Biochemist: What makes this site awkward is how little side chain it offers. Its centre is a glycine-rich stretch running from a loop into a helix, with two cysteines close by. Around that sit a few greasy residues, and lysines and a glutamate lie at the edges. A binder has to fit closely against backbone and small side chains, then find partners for the charges. The target is an HMA domain-containing protein from Archaeoglobales, and domains of this family typically bind metal ions through such a cysteine pair. The sequences come first.

Target, HMA domain-containing protein: MKVRLELSGLSCGGCIGVVKATLENAGAKVEKITLKEVEIEIEGDVEKYLKAIKEVGYDAKLKGKS

Starting antibody Fv, HC and LC variable domains: VH: QVQLQESGPGLVKPSETLSLTCTVSGGSISSLRYVWTWIRQSPGKGLEWIGHIVVFGRPFYNPSLKSRLTISIDTSKTQFSLKLSSVTAADTAIYYCVRLDTRTGLDIWGQGTMVTVSS VL: DIQMTQSPSSLSASVGDRVTITCQASQDIENALNWYQQKPGKAPKLLIYDATKLQTGVPSRFSGSGSGTDFTFTISSLQPEDIATYFCQHDYDTTSAFGGGTKVEIK

The predicted pose of the binder on its target:
Amino acid sequence: MKVRLELSGLSCGGCIGVVKATLENAGAKVEKITLKEVEIEIEGDVEKYLKAIKEVGYDAKLKGKS
Amino acid sequence: QVQLQESGPGLVKPSETLSLTCTVSGGSISSLRYVWTWIRQSPGKGLEWIGHIVVFGRPFYNPSLKSRLTISIDTSKTQFSLKLSSVTAADTAIYYCVRLDTRTGLDIWGQGTMVTVSS
Amino acid sequence: DIQMTQSPSSLSASVGDRVTITCQASQDIENALNWYQQKPGKAPKLLIYDATKLQTGVPSRFSGSGSGTDFTFTISSLQPEDIATYFCQHDYDTTSAFGGGTKVEIK
Repeated sequence: MKVRLELSGLSCGGCIGVVKATLENAGAKVEKITLKEVEIEIEGDVEKYLKAIKEVGYDAKLKGKS
Repeated sequence: QVQLQESGPGLVKPSETLSLTCTVSGGSISSLRYVWTWIRQSPGKGLEWIGHIVVFGRPFYNPSLKSRLTISIDTSKTQFSLKLSSVTAADTAIYYCVRLDTRTGLDIWGQGTMVTVSS
Repeated sequence: DIQMTQSPSSLSASVGDRVTITCQASQDIENALNWYQQKPGKAPKLLIYDATKLQTGVPSRFSGSGSGTDFTFTISSLQPEDIATYFCQHDYDTTSAFGGGTKVEIK
């Protein structure tokens, strides 16, 4: 399942690396990421990934599914 | 107080692999707040971002170097490293290891190490 | 790739002068722009991050402005110790790049 998350609290390209690493370690395939948005391919509940992003100091909310 | 120190050979022959290690002291390399960065500076070309690595992630590379470049991190040794294969005279530079603070910028720099590619 | 065009490449000014350096990004980078100072024989030092924010311990005569593609770095009153090369850097995406640098000298 492909989902788009809106990201907030990222101020630099290195923050992109942190979010990408966090999502991949939680089991997502990261397709596209910017300071404002990430597209991931996941299995199961999106809430797992939202919580993982919050734990590293950023925020995310679901924008859409495809 | 966190300090970064580059180490490795100062002279590398053309076509061989340049290998550098950065030792981080006075702090942990395991935090997701920080990103570990390599930057080089040639006398005529200014500062060039080489790439960076997050402690539990894959590295990101400058596209112009990507095919020859490996960056890795070793948390047990509190080190991160750079390998650049097939070097030429164009790779002669001062190489810096640098901490990126994700809240600000490249805030802690090593002193730099001169690497010369010559026969 | 996002390219940074920095100008001028060098300048000379007198102590007390206002110094202005510009950087232009090849695309919109919002405020993801930093400024660094490098004195001869030393590693660069972070001065300004997020286009306008002063790093801890940096004198207030240094400032940054701009967003999007056009950015300005200002020294309000040049001091002798400000002889250095200044660099901008974007940190907008998964890669990064520096401007070509501006060498600042005293007349």

Structural biologist: Numbering runs sequentially along each chain, and any residue I name without HC or LC belongs to the target. Everything here, structures and outcomes alike, comes from a structure prediction model's view of the interface, and no experiment has confirmed any of it.

In the starting model, HC Val35 sits against Gly14, HC Val54 against Gly17 and Val18, and HC Phe60 against Gly17 and Lys20. HC Thr102 rests on Cys12 and Cys15. From the LC, Glu30 forms a salt bridge with Lys36, Tyr92 covers Leu35, and Asp91 touches Cys12 while hydrogen-bonding to Gly13. This design is the first incumbent.

Biochemist: Take LC Tyr92, in the third LC loop, where its ring lies on the target's Leu35. What does tyrosine 92 to phenylalanine do?

Structural biologist: It is predicted to leave binding about where it was, so the incumbent stays. The phenylalanine keeps the contact with Leu35. The two residues differ only by a hydroxyl, so that group probably contributes little here.

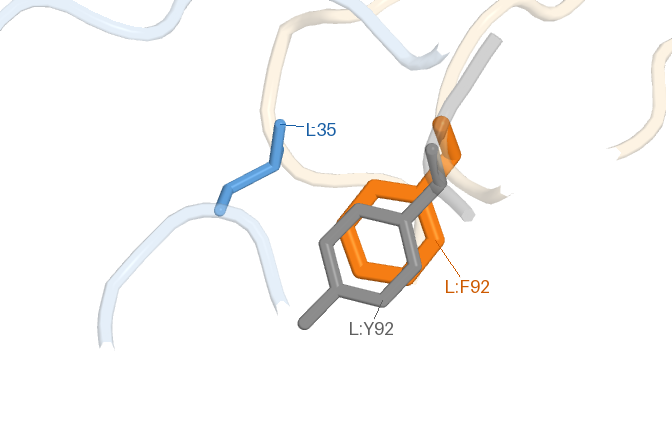
LC tyrosine 92 to phenylalanine beside the target's Leu35, with the old side chain in gray, the new one in orange and target residues in blue. Each close-up shows one of several predicted models, with close polar atoms joined by dashes; a bond that most other predictions lack is treated as absent in the text.

Biochemist: The next variant carries two changes in the second HC loop: histidine 52 to asparagine and glycine 57 to isoleucine. At the outset HC His52 only grazes Gly14, and HC Gly57 only grazes Ala21.

Structural biologist: Together they are predicted to impair binding, and neither is kept. HC Ile57 does gain a firm contact with Ala21, but HC Asn52 has no steady partner, and neighbouring HC Val54 loses both Gly17 and Val18. A bulky side chain in place of glycine may push the loop off the helix, though the pair can't be separated.

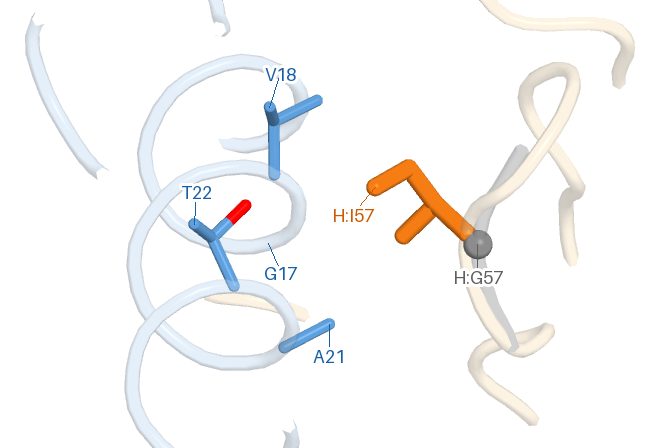
HC glycine 57 to isoleucine near the target's Gly17, Val18, Ala21 and Thr22, with the old binder laid onto the new pose.

Biochemist: Now LC Asp91, in the third LC loop. It touches the target's Cys12 and bonds to Gly13 twice, once through its own backbone and once through its side chain. The change is aspartate 91 to serine.

Structural biologist: This one is predicted to impair binding, so aspartate stays. LC Ser91 keeps the contact with Cys12 and the backbone-to-backbone hydrogen bond with Gly13. What disappears is the side chain's hydrogen bond to the Gly13 backbone, and that loss is the likeliest reason for the drop.

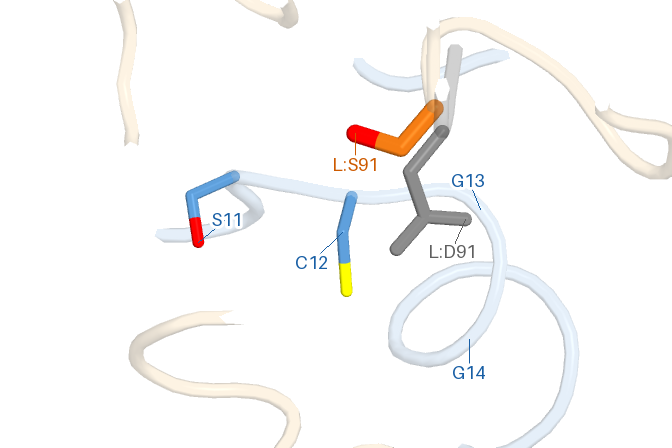
LC aspartate 91 to serine beside the target's Ser11, Cys12, Gly13 and Gly14.

Biochemist: Another double variant: threonine 102 to tryptophan in the third HC loop, where the threonine rests on Cys12 and Cys15, and aspartate 93 to threonine in the third LC loop, where the aspartate lightly touches Gly13 and Ile16.

Structural biologist: Predicted binding is impaired by a wide margin, and the incumbent stands. The model no longer places the binder with any confidence, so there are no new contacts to read. Tryptophan is far larger than threonine and may simply not fit beside the cysteines, but this variant alone can't assign the blame.

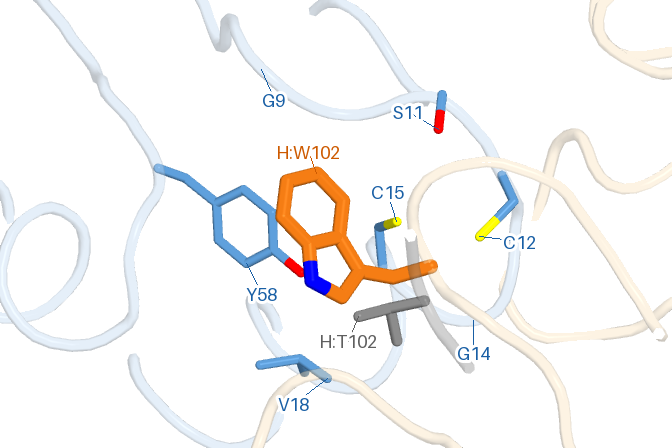
HC threonine 102 to tryptophan near the target's Gly9, Ser11, Cys12, Gly14, Cys15, Val18 and Tyr58.

Biochemist: Two HC changes next: leucine 32 to histidine in the first loop, and arginine 103 to lysine in the third. HC Leu32 brushes Val18, Thr22 and Val56; HC Arg103 has no steady contact.

Structural biologist: The pair is predicted to improve binding, and both changes carry forward in a new incumbent. HC His32 now rests firmly on Val56, while HC Lys103 still touches nothing steadily. The contacts point towards the histidine, but the two were never tested apart, so the credit stays shared.

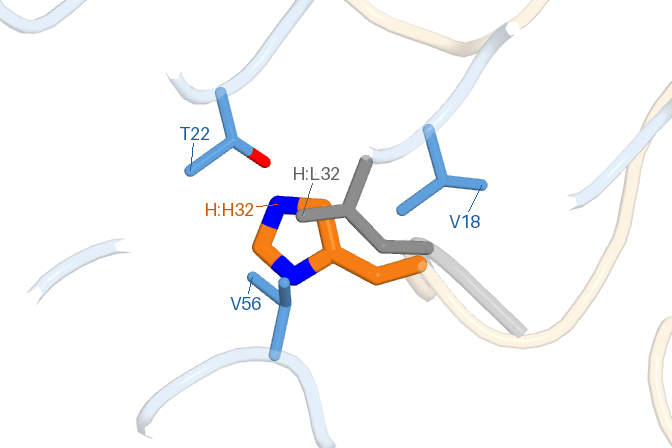
HC leucine 32 to histidine beside the target's Val18, Thr22 and Val56.

Biochemist: On that background, valine 35 to isoleucine in the first HC loop comes with aspartate 50 to leucine in the second LC loop. HC Val35 sits on Gly14, and LC Asp50 just reaches Ser11.

Structural biologist: They are predicted to impair binding, so both are dropped. Oddly, the contacts grow: HC Ile35 reaches Val18 as well as Gly14, and LC Leu50 settles onto Ser11. The contact list doesn't explain the loss. It does show that extra contact is not automatically a gain.

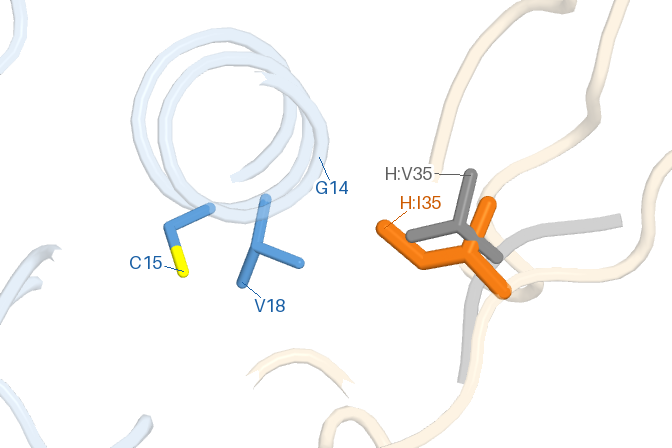
HC valine 35 to isoleucine beside the target's Gly14, Cys15 and Val18.

Biochemist: The next variant trims two HC side chains: phenylalanine 60 to valine in the second loop, which covers Gly17 and Lys20, and threonine 102 to glycine in the third, above the two cysteines.

Structural biologist: A large predicted impairment follows, and neither change is kept. The model loses its confident placement of the complex. Both changes remove side-chain bulk from established contacts, which plausibly weakens the fit, but the shares of the two are unknown.

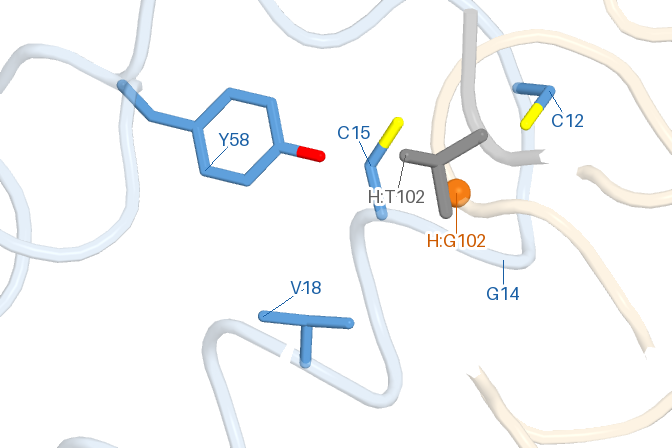
HC threonine 102 to glycine near the target's Cys12, Gly14, Cys15, Val18 and Tyr58.

Biochemist: HC Leu100 is also in the third HC loop, but it only skims the target's Gly14. The change is leucine 100 to threonine, alone.

Structural biologist: It is predicted to impair binding severely, and leucine remains. Once more the model finds no placement it trusts. The slight contact with Gly14 doesn't account for so large an effect. Threonine is smaller and more polar, so the leucine may matter for holding the loop in shape, though the contacts can't show that.

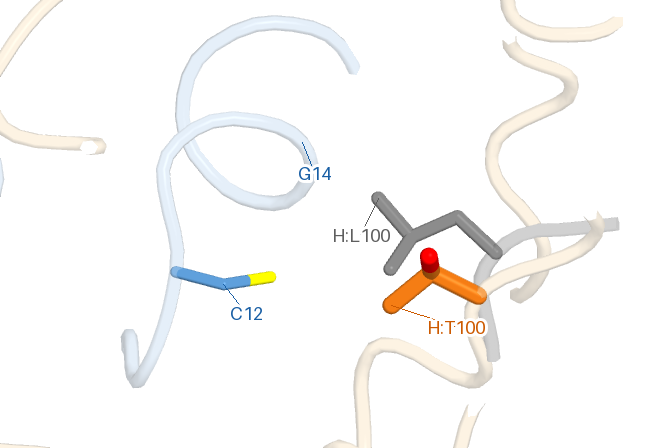
HC leucine 100 to threonine beside the target's Cys12 and Gly14.

Biochemist: Back in the second HC loop, arginine 58 to lysine is paired with phenylalanine 60 to tyrosine. HC Arg58 lightly touches Glu24, and HC Phe60 lies on Gly17 and Lys20.

Structural biologist: Predicted binding stays about level, so the incumbent is unchanged. HC Lys58 loses its touch on Glu24, and HC Tyr60 meets Gly17 and Lys20 only lightly. Each change is conservative, one keeping the positive charge and the other the aromatic ring, which may be why the pair is tolerated.

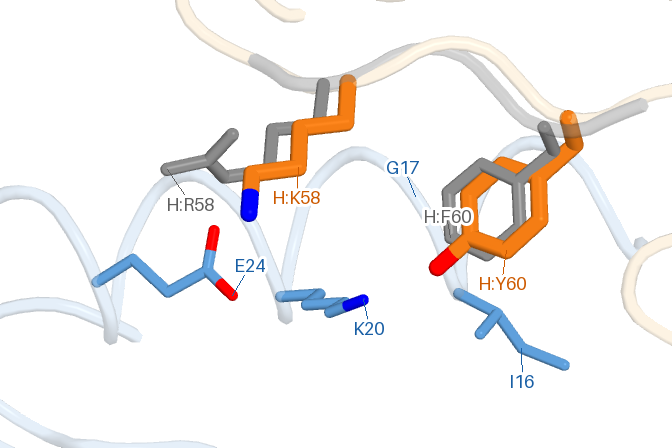
HC arginine 58 to lysine and phenylalanine 60 to tyrosine near the target's Ile16, Gly17, Lys20 and Glu24.

Biochemist: Return to HC position 32, where the incumbent's histidine rests on Val56. The change is histidine 32 to lysine.

Structural biologist: No clear shift is predicted in binding, and histidine stays. HC Lys32 keeps Val56 and adds Glu55, an oppositely charged neighbour. Elsewhere HC Phe56 gains contact with Ala21 and Thr22, and HC Arg58 forms a salt bridge with Glu24. Those gains look favourable on paper, yet the prediction doesn't reward them, and the contacts don't say why.

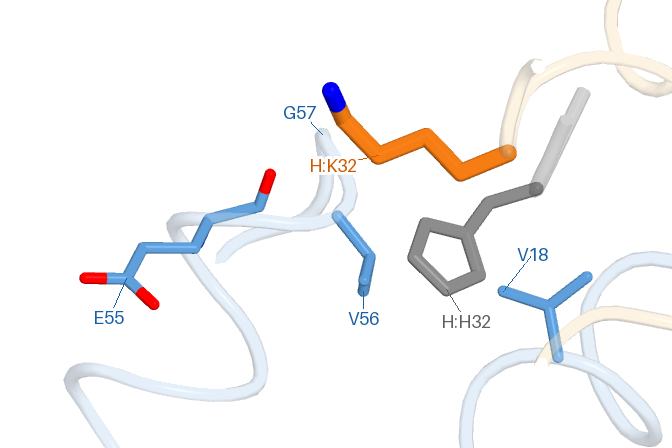
HC histidine 32 to lysine beside the target's Val18, Glu55, Val56 and Gly57.

Biochemist: Phenylalanine 56 to lysine in the second HC loop comes with glutamate 30 to alanine in the first LC loop. HC Phe56 brushes Ala21 and Asn25, and LC Glu30 holds its salt bridge with Lys36.

Structural biologist: This variant is predicted to bind about as well as the incumbent, which therefore stays. The backbone of HC Lys56 hydrogen-bonds to Asn25, while LC Ala30, having no charge, gives up the salt bridge with Lys36. One effect may offset the other, or both may be small.

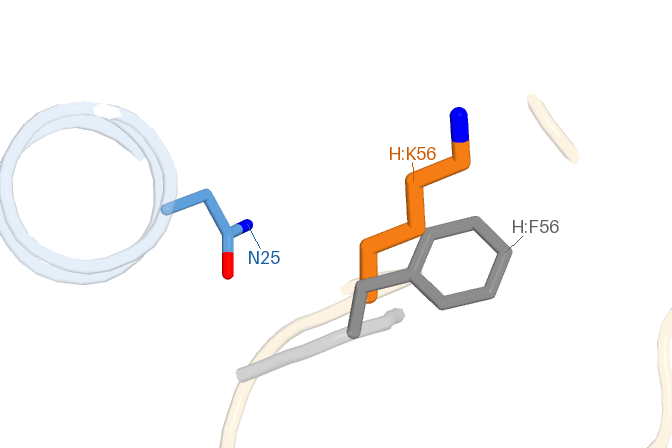
HC phenylalanine 56 to lysine beside the target's Asn25.

Biochemist: Now a single change in the third LC loop, threonine 94 to isoleucine. The threonine sits on the target's Ile16.

Structural biologist: It is predicted to improve binding, and the isoleucine carries forward. LC Ile94 keeps Ile16 and extends to Gly17. A larger, greasier side chain suits a greasy partner, which is a sensible reading of the gain. HC Arg58 also picks up Ala21 and a salt bridge with Glu24 in this model.

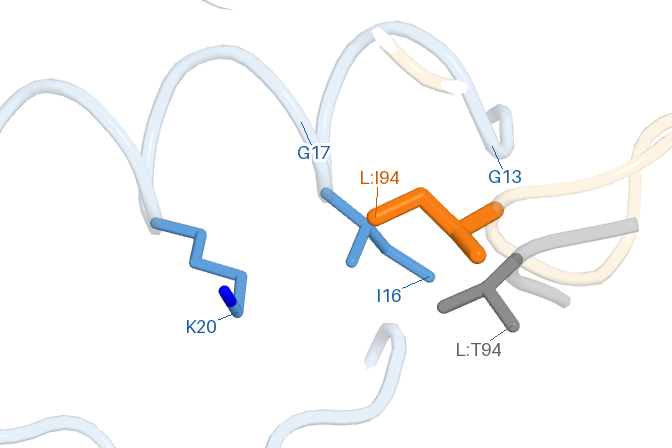
LC threonine 94 to isoleucine beside the target's Gly13, Ile16, Gly17 and Lys20.

Biochemist: LC Tyr92 returns, still covering Leu35 in the new incumbent. This time the change is tyrosine 92 to asparagine.

Structural biologist: Binding is predicted to be impaired, so tyrosine holds its place. LC Asn92 makes only slight contact with Leu35 and Ile16. Phenylalanine is tolerated here and asparagine is not, so the aromatic ring seems to be what Leu35 favours.

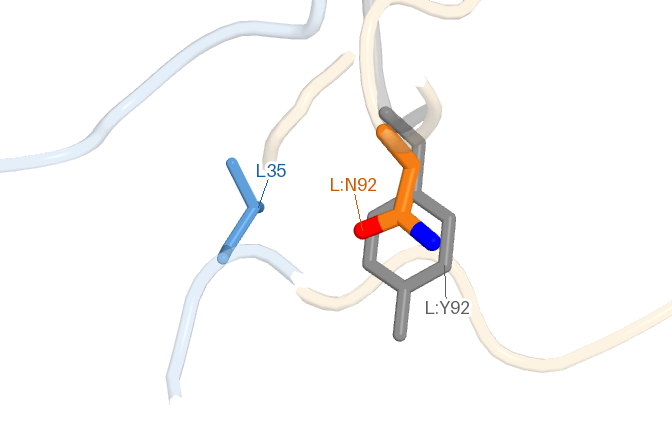
LC tyrosine 92 to asparagine beside the target's Leu35.

Biochemist: HC Phe56 also comes back, now resting on Ala21, Thr22 and Asn25. The change is phenylalanine 56 to leucine.

Structural biologist: It is predicted to improve binding, and leucine joins the incumbent. HC Leu56 keeps Ala21 and Thr22 but leaves Asn25, and LC Ile94 lets go of Gly17. The contact list is shorter, so it doesn't explain the gain. Perhaps a smaller greasy residue simply fits better over Ala21.

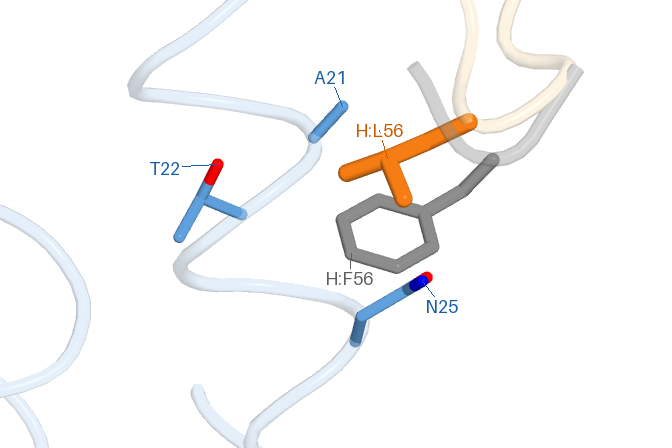
HC phenylalanine 56 to leucine beside the target's Ala21, Thr22 and Asn25.

Biochemist: LC Asp93 lightly touches Gly13 and Ile16 from the third LC loop. Here the change is aspartate 93 to proline.

Structural biologist: A severe impairment is predicted, and aspartate remains. LC Pro93 still touches Gly13 and Ile16, and Ile33 too, but its surroundings shift. LC Asp91 loses its side-chain hydrogen bond to the Gly13 backbone, LC Glu30 trades its salt bridge with Lys36 for contacts with Leu35, and HC Thr102 moves from Cys12 to Gly14. Proline is rigid, so it probably forces the loop into a less suitable shape.

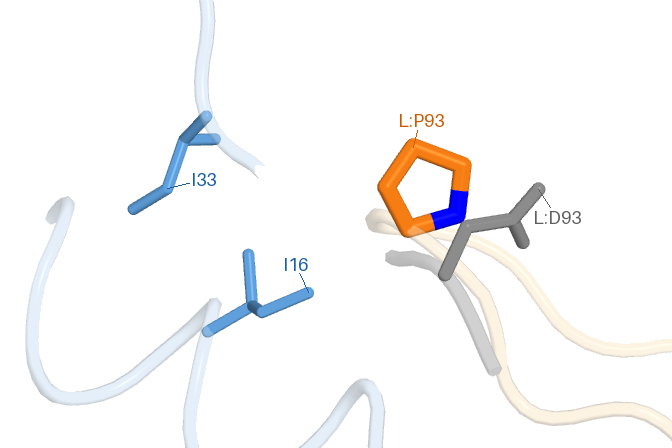
LC aspartate 93 to proline beside the target's Ile16 and Ile33.

Biochemist: At HC position 100, the leucine now grazes Cys12 as well as Gly14. The change is leucine 100 to phenylalanine.

Structural biologist: It is predicted to impair binding heavily, and leucine stays again. The model can't place this complex confidently. Threonine is smaller and more polar, phenylalanine is bulkier, and both fare badly, so the position appears to need something close to leucine's own size and greasiness.

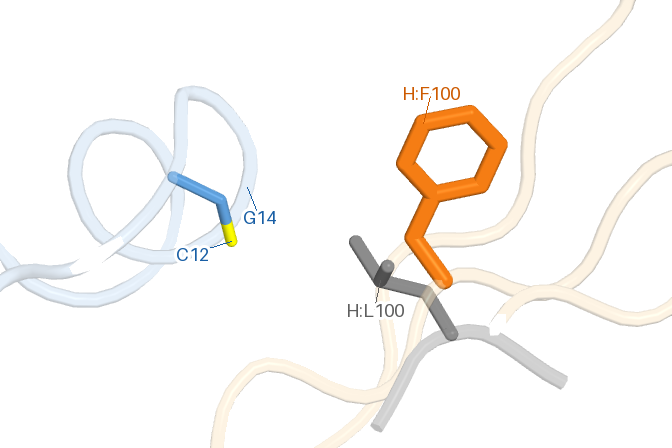
HC leucine 100 to phenylalanine beside the target's Cys12 and Gly14.

Biochemist: Proline 59 to alanine in the second HC loop is combined with aspartate 93 to threonine in the third LC loop. HC Pro59 has no steady contact, and LC Asp93 has only its light touch on Gly13 and Ile16.

Structural biologist: The two are predicted to improve binding, and both enter the incumbent. HC Ala59 still touches nothing steadily, LC Thr93 keeps the same light touch, and LC Ile94 regains Gly17. The contacts don't show which change helps. They do suggest that LC Thr93 is acceptable, which makes HC Trp102 the likelier culprit in the earlier pairing.

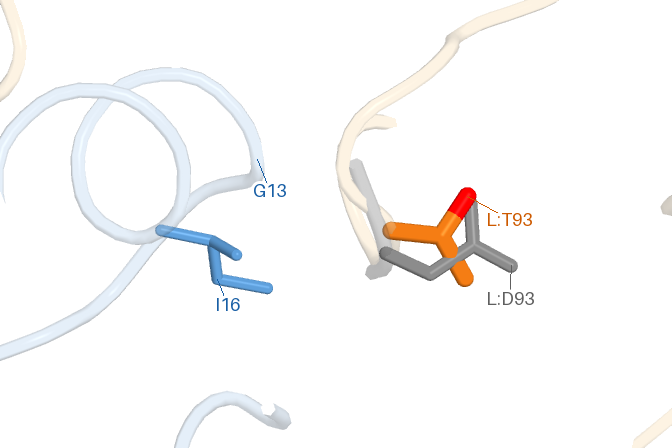
LC aspartate 93 to threonine beside the target's Gly13 and Ile16.

Biochemist: Finally, arginine 58 to asparagine in the second HC loop, with threonine 102 to valine in the third. HC Arg58 rests on Ala21 and pairs with Glu24, though it lies near the like-charged Lys20. HC Thr102 contacts Cys12 and Cys15, and its backbone hydrogen-bonds to Ser11.

Structural biologist: Together they are predicted to impair binding, so neither is adopted. HC Asn58 stays on Ala21 but has only a hydrogen bond to Glu24 in place of the salt bridge. HC Val102 keeps every listed contact. Losing the charge pair is one plausible cause, but valine's part can't be excluded.

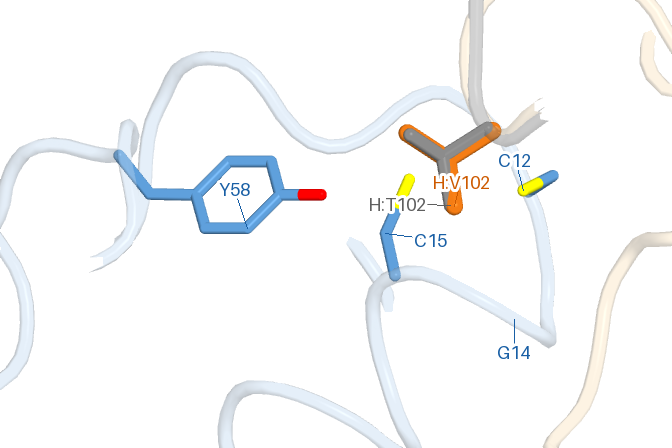
HC threonine 102 to valine near the target's Cys12, Gly14, Cys15 and Tyr58.

Biochemist: So which design stands at the end, and how does it differ from the start?

Structural biologist: The last incumbent does, and it is predicted to bind far better than the starting design. It carries HC His32, Leu56, Ala59 and Lys103, and LC Thr93 and Ile94.

Final antibody Fv, HC and LC variable domains: VH: QVQLQESGPGLVKPSETLSLTCTVSGGSISSHRYVWTWIRQSPGKGLEWIGHIVVLGRAFYNPSLKSRLTISIDTSKTQFSLKLSSVTAADTAIYYCVRLDTKTGLDIWGQGTMVTVSS VL: DIQMTQSPSSLSASVGDRVTITCQASQDIENALNWYQQKPGKAPKLLIYDATKLQTGVPSRFSGSGSGTDFTFTISSLQPEDIATYFCQHDYTITSAFGGGTKVEIK

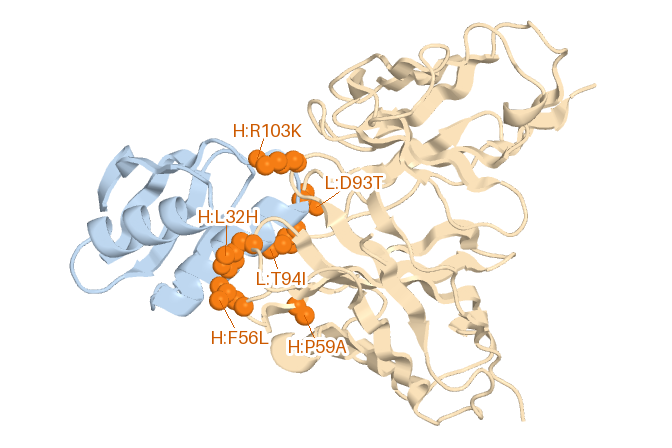
The whole final complex, with the target in pale blue, the binder in pale orange and the side chains that differ from the start as orange spheres.

Biochemist: What, then, does this target want from a binder?

Structural biologist: The predictions favor a close, mostly greasy fit over the glycine-rich helix, plus a few well-placed polar contacts. On the LC, position 91 wants aspartate, whose side chain bonds to the Gly13 backbone. Position 92 wants an aromatic ring over Leu35, and position 94 a branched greasy residue such as isoleucine against Ile16. Position 93 accepts threonine, but proline is best avoided.

On the HC, leucine at 100 is the clearest requirement, since both replacements fail badly. Leucine at 56 is favored over phenylalanine against Ala21 and Thr22. Threonine at 102 looks well suited to the cysteines; tryptophan, glycine and valine all do worse, though always alongside a second change. Valine at 35 and glycine at 57 also look worth keeping, with the same caution. An aromatic residue at 60 seems sensible, as tyrosine is tolerated and valine appears only in a failing pair.

Biochemist: And the charges at the edges?

Structural biologist: They look more negotiable. HC Arg58 can pair with Glu24, yet lysine there is tolerated in one pair, while asparagine belongs to a weaker one. LC Glu30 suits Lys36, but losing it costs nothing visible when HC position 56 changes too. At HC position 32, histidine and lysine are predicted to do about equally well near Val56. Above all, the predictions favor fit over contact count: added bulk at HC positions 35 and 57 brings new contacts, but in weaker variants.